# Side-chain swaps in a minibinder against an ABM domain-containing protein

The target was an ABM domain-containing protein.

Target sequence: MAVVRTHRYTVETGRLAQMLEQRSALIQGLRAANPAFTAATLVRLEDGSYLDIWRWDSAAAMQTAAQAARDVPLVGATLGLTTDHEALDGEVLDER

Starting minibinder: SLREAAAEAIRAVRAEAGMMHVAKLDEPAEKAKLRRAVRRAADAVEALPGSSEESEKFVKMMRGPSMQKLLRFVMSEEDVEEIMRRVDEIARR

This is the structural model for those sequences.
Amino acid sequence: MAVVRTHRYTVETGRLAQMLEQRSALIQGLRAANPAFTAATLVRLEDGSYLDIWRWDSAAAMQTAAQAARDVPLVGATLGLTTDHEALDGEVLDER
Amino acid sequence: SLREAAAEAIRAVRAEAGMMHVAKLDEPAEKAKLRRAVRRAADAVEALPGSSEESEKFVKMMRGPSMQKLLRFVMSEEDVEEIMRRVDEIARR
Repeated sequence: MAVVRTHRYTVETGRLAQMLEQRSALIQGLRAANPAFTAATLVRLEDGSYLDIWRWDSAAAMQTAAQAARDVPLVGATLGLTTDHEALDGEVLDER
Repeated sequence: SLREAAAEAIRAVRAEAGMMHVAKLDEPAEKAKLRRAVRRAADAVEALPGSSEESEKFVKMMRGPSMQKLLRFVMSEEDVEEIMRRVDEIARR
């Protein structure tokens, strides 16, 4: 069953370009190591916060990758540019 | 500089809080990392003279609903109250 983990956060003023550059590099590495990581979509919400939607082919693959993220310096560095974090997980019921 | 140290400490809290959300961390060692990061940031911001951009960022971050929930997940209500007394004092500068 395909799943998503959504992350809502705000970005430090003046740091959006840096965050996007680091996020791009992070995703490139994550896709190379994890074939089950199939999509990433970043949305700016009307209130100026961001919703970051990552799609995985399975919950097990997502959990394994999330545990490995603890030891990746670029992950921590990128998260340090963000605040007001919330996360929600979901199963993909329909995609068109 | 003192400002650089405060900025780094604030980013460390953000990084650890973000990691706890991304990886759904709940182990005692991981909770302790956030507790230490928060206390180091309070120390670093308290060392600054008066009000600053860093002190405003710290106060805003700590008063946020997501941080409030996370603090209660990683420390006792008594410890949350202690930390928030320090935050309030910083805000009054």

All structures and binding outcomes described here were predicted by computation, and none was measured in an assay.

## Helix 1 and its partners in helices 2 and 4

The first candidate, Arg11Gln, left predicted binding about level with the starting design, which remained the reference, the best design so far. In binder helix 1, Arg11 had sat near the like charge of target Arg15, whereas the neutral glutamine rested against target Gly80. Relieving that repulsion was apparently worth little by itself.

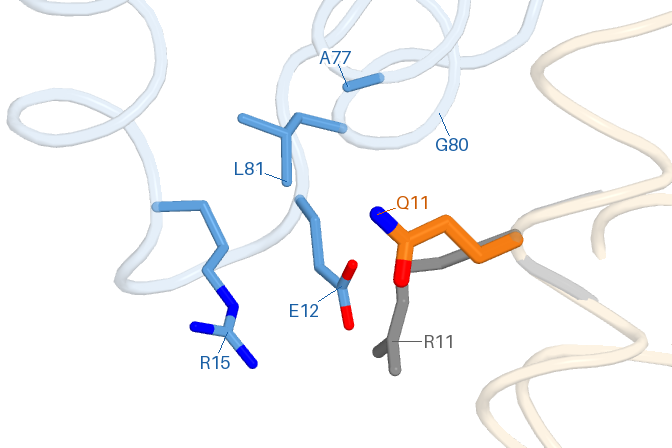
Arg11Gln, with the old side chain in gray, the new one in orange and target residues Glu12, Arg15, Ala77, Gly80 and Leu81 in blue. Only one of the repeated predictions is pictured each time, with dashes for its possible hydrogen bonds; the description keeps to bonds found in a majority of the models.

Met19Ser rendered the binder far less potent than the reference in predicted binding. The methionine had reached from helix 1 to target Ala69, Arg70, Val75 and Leu79, and with serine no bound arrangement could be modelled reliably. A short polar side chain probably could not fill this largely nonpolar patch.

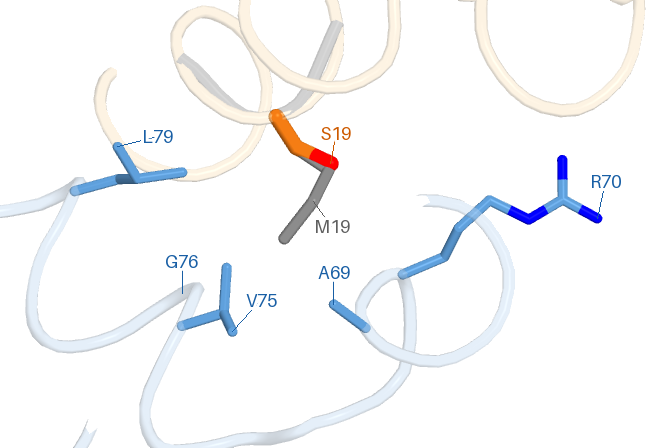
Met19Ser beside target Ala69, Arg70, Val75, Gly76 and Leu79.

Under Arg14Gly, the computed affinity moved downward. Arg14 of helix 1 had formed a salt bridge with target Glu12 and lain against Gly80 and Thr83, while glycine only grazed target Leu79, Thr82 and His85. Binder Arg11 took up a bridge to Glu12 and binder Lys57 pressed against the same glutamate, but these contacts seemingly fell short of replacing the lost side chain.

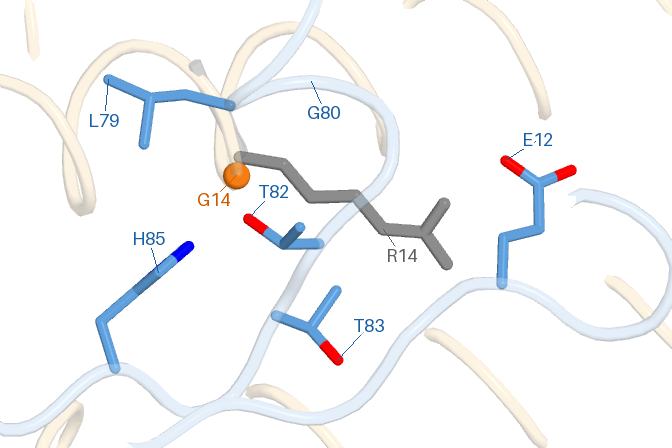
Arg14Gly among target Glu12, Leu79, Gly80, Thr82, Thr83 and His85.

With Ser66Gln, in binder helix 4, predicted binding stayed about where it was. Serine had touched target Asp84, and the longer glutamine extended that contact to His85 and Glu86. Covering more of this polar surface brought no evident benefit, so the reference kept Ser66.

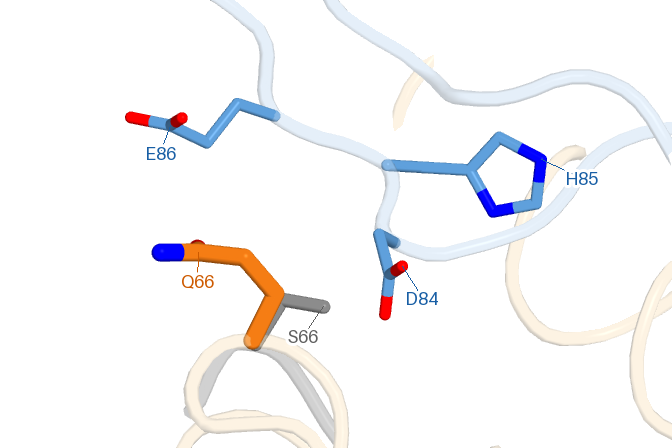
Ser66Gln beside target Asp84, His85 and Glu86.

Ala17Ser was predicted to make the binder grip the target more tightly than the reference did. This helix 1 alanine had scarcely reached target His85, but the serine formed a hydrogen bond with it. The backbone of binder Gly18 also gained a hydrogen bond to His85, and binder His21 settled against target Glu86. One added hydroxyl thus appeared to organize a small polar network, and the candidate became the reference.

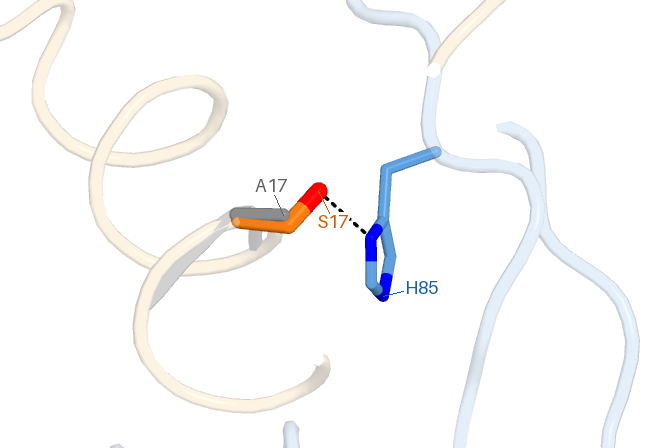
Ala17Ser next to target His85.

Under Gly18Leu, the modelled affinity dropped steeply. Gly18 had brought the helix 1 backbone within hydrogen-bonding distance of target His85, and the leucine candidate yielded no trustworthy complex. Because glycine has only a hydrogen for a side chain, it permits a close approach that leucine probably obstructed.

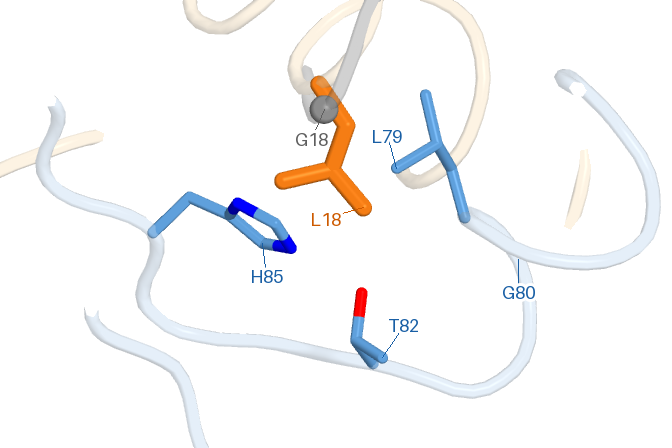
Gly18Leu with target Leu79, Gly80, Thr82 and His85.

With Glu30Asp, in binder helix 2, predicted binding went up. Glutamate had both leaned on target Arg70 and formed a salt bridge with it, while aspartate kept only the bridge. Being one methylene shorter, aspartate may have given up less freedom on pairing, although the contacts alone did not explain the gain. The swap joined Ala17Ser in the reference.

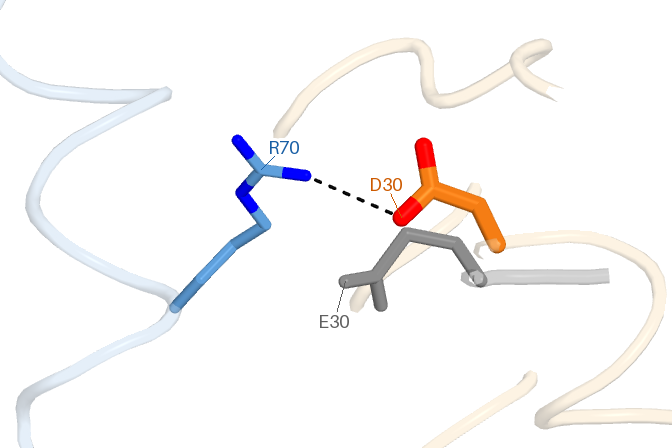
Glu30Asp next to target Arg70.

## Around the target's His85 loop

Arg14Glu made the binder much weaker than the reference in the prediction. Glutamate preserved the contacts with target Gly80 and Thr83, touched His85 and hydrogen-bonded to Thr83. However, the salt bridge to target Glu12 disappeared, as did the bond from binder Gly18 to His85. Together with the glycine result, this suggested that position 14 needed a positive charge facing Glu12, and that reversing the charge cost more than removing it.

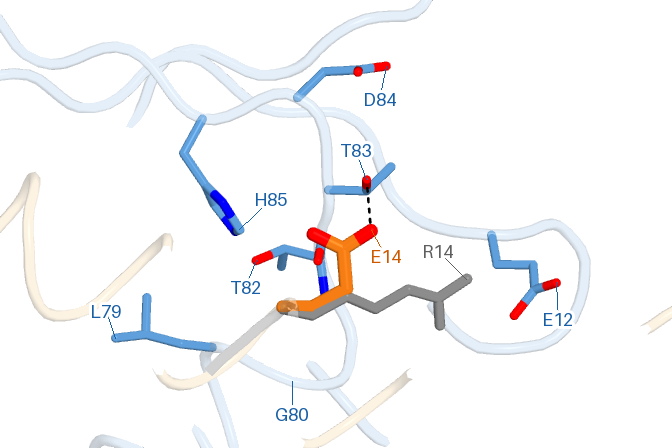
Arg14Glu among target Glu12, Gly80, Thr83, His85 and their neighbours.

Under His21Ser, the expected affinity declined. This helix 1 histidine had hydrogen-bonded to the backbone of target His85 and nestled against His85 and Glu86. Serine retained only a contact with His85, and binder Ser17 lost its hydrogen bond as well. Although polar, serine was probably too short to span the distance that the imidazole ring had covered.

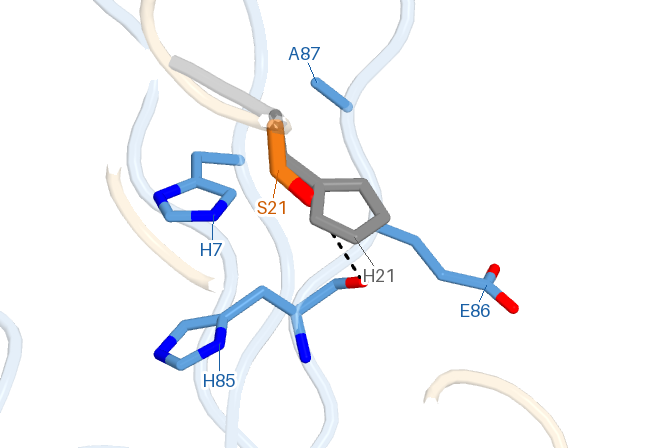
His21Ser with target His7, His85, Glu86 and Ala87.

With Gly18Ile, predicted binding fell sharply. Where glycine had offered its backbone to target His85, isoleucine left the binder without a dependable placement on the target. It branches closer to the backbone than leucine does, yet the two fared alike, which pointed to a lack of room for either shape.

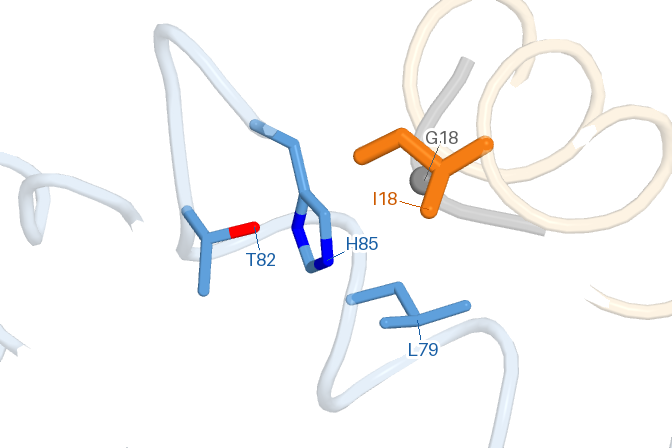
Gly18Ile with target Leu79, Thr82 and His85.

## The flanks and centre of the interface

Ala23Gly was predicted to leave the binder less potent at binding than the reference. At the end of helix 1, the alanine methyl had rested on target Ala66, a contact that glycine exchanged for a backbone hydrogen bond to target Arg5. Binder Ser17 and Gly18 both lost their bonds to target His85, and binder Met19 slipped off target Ala69. Losing the methyl, together with the flexibility of glycine, may have unsettled the helix.

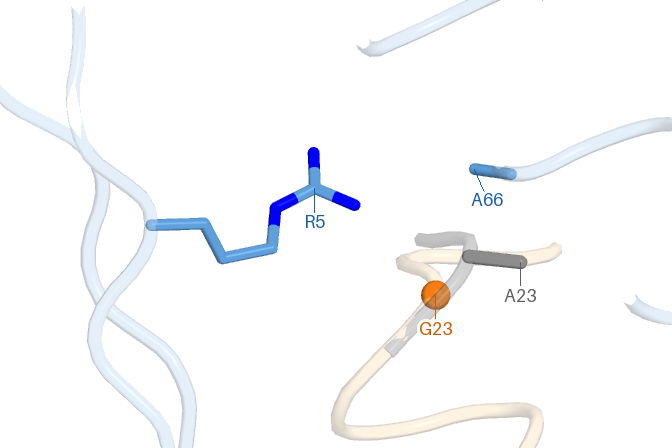
Ala23Gly with target Arg5 and Ala66.

Under Ser66Thr, the computed affinity decreased. Serine had sat against target Asp84, but threonine merely brushed Asp84, His85 and Glu86, and the bond from binder Gly18 to target His85 was lost. Since the larger glutamine had been tolerated, the likelier difficulty was branching next to the backbone rather than size.

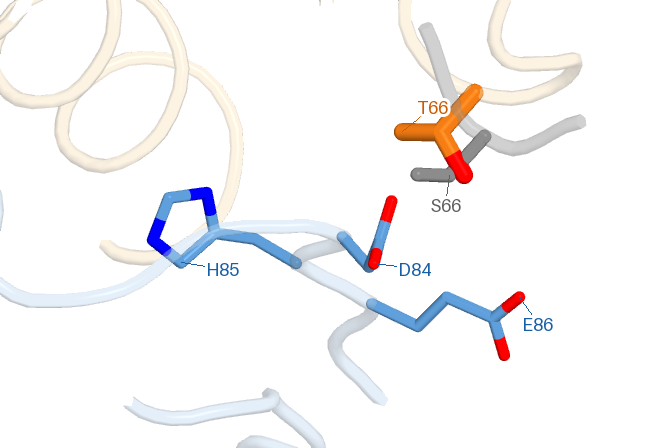
Ser66Thr beside target Asp84, His85 and Glu86.

With Arg11Phe, predicted binding rose. In place of an arginine close to target Arg15, the aromatic ring lay across target Ala77, Gly80 and Leu81, and binder His21 gained a contact with target Ala87. Glutamine had removed the same charge to no clear effect, so the added nonpolar packing was the more plausible source of the gain. Phe11 was carried forward in the reference alongside Ser17 and Asp30.

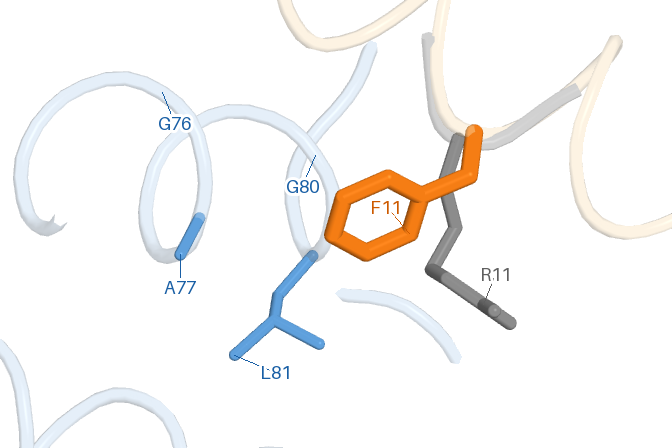
Arg11Phe with target Gly76, Ala77, Gly80 and Leu81.

Lys24Phe rendered the modelled binding far weaker than that of the reference. From the loop after binder helix 1, lysine had touched target Arg5. Phenylalanine kept that contact and added target Ala87 and Asp89, while binder His21 lost its hold on Ala87. The contacts did not readily explain so large a fall, though a nonpolar ring may have been a poor substitute for a positive charge near Asp89.

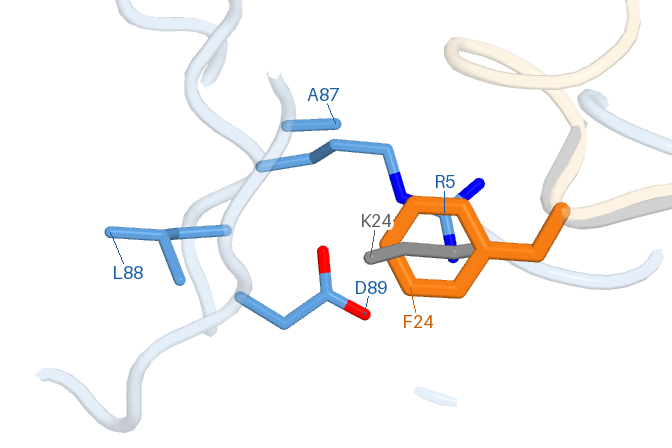
Lys24Phe with target Arg5, Ala87, Leu88 and Asp89.

Under Gly18Arg, the predicted affinity moved far downward. The reference had bonded to target His85 through the glycine backbone, but no credible bound structure emerged with arginine. Even a flexible, charged side chain apparently found no way out of the confined space.

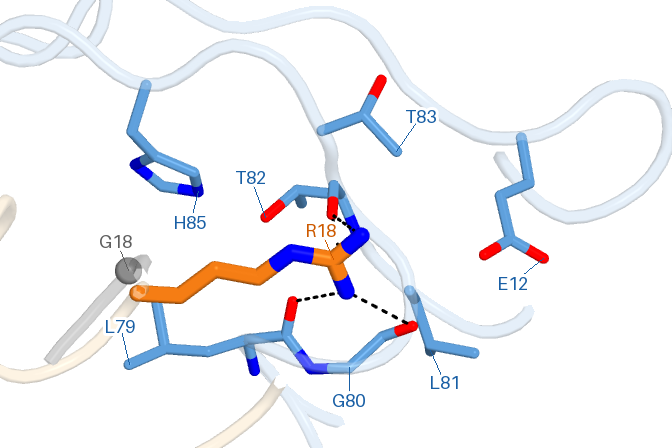
Gly18Arg among target Glu12, Leu79, Gly80, Leu81, Thr82, Thr83 and His85.

With Gly18Ser, computed binding went down by a wide margin. In place of the glycine backbone bond, serine touched target Leu79 and His85 and hydrogen-bonded to Thr82 and His85. Elsewhere, binder Phe11 parted from target Leu81, binder Ser17 lost its bond to His85, and binder His21 left target Glu86. Even this small side chain seemed to lever the helix out of position, at a cost that its own bonds could not repay.

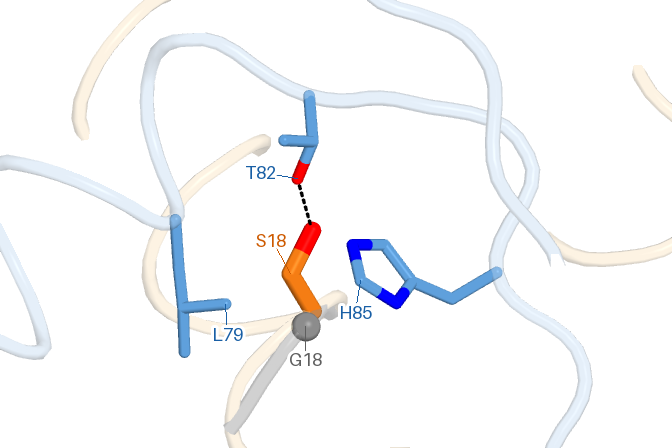
Gly18Ser with target Leu79, Thr82 and His85.

Ala23Val left the binder about as potent as the reference in predicted binding. Valine maintained the contact with target Ala66 and added a backbone hydrogen bond to target Arg5, while binder Val22, Lys24 and Leu25 reached target His85, Ala87 and Gln67, respectively. In exchange, binder Met19 lost target Arg70, and binder His21 lost both its bond to the target His85 backbone and its contact with Glu86. Gains and losses appeared to cancel, and Ala23 was retained.

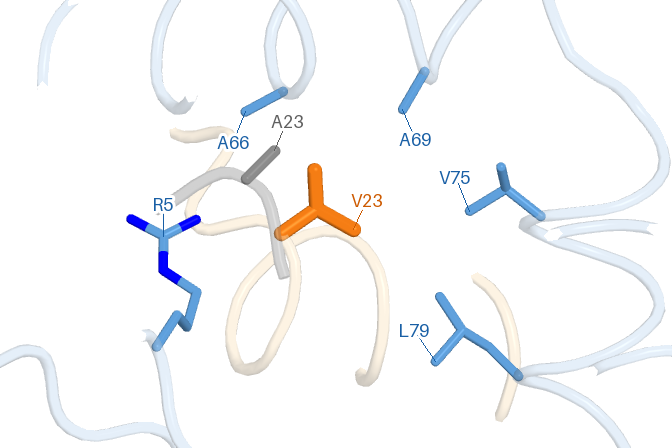
Ala23Val with target Arg5, Ala66, Ala69, Val75 and Leu79.

## The interface as a whole

The best design of the series was Arg11Phe + Ala17Ser + Glu30Asp. It had a confidently modelled interface and was predicted to bind far better than the starting design.

Final sequence: SLREAAAEAIFAVRAESGMMHVAKLDEPADKAKLRRAVRRAADAVEALPGSSEESEKFVKMMRGPSMQKLLRFVMSEEDVEEIMRRVDEIARR

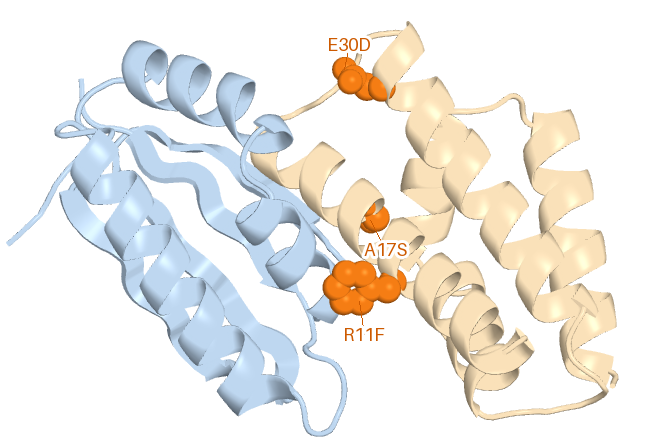
The final complex, with the target in pale blue, the binder in pale orange and the side chains that differ from the start as orange spheres.

The predictions favored a binder whose helix 1 lay close against the target, with nonpolar side chains on the target's helical surface. Met19 covered the patch around target Val75 and Leu79, and an aromatic ring at binder position 11 suited target Ala77, Gly80 and Leu81. At position 23, either alanine or valine served against target Ala66.

Facing target His85, the preferred binder residues were a small hydrogen-bonding serine at 17, glycine at 18 and a histidine at 21 long enough to reach the target backbone. Opposite charges completed the fit, with binder Arg14 paired to target Glu12 and the short acid Asp30 paired to target Arg70. Binder position 66 accepted serine or glutamine.

The predictions weighed most heavily against adding a side chain at binder position 18, shortening Met19 to serine, placing an acid at 14 or replacing Lys24 with phenylalanine. They also disfavored glycine at 14 or 23, serine at 21 and threonine at 66. Across the series, added contacts tended to help only when the existing network around target His85 was preserved.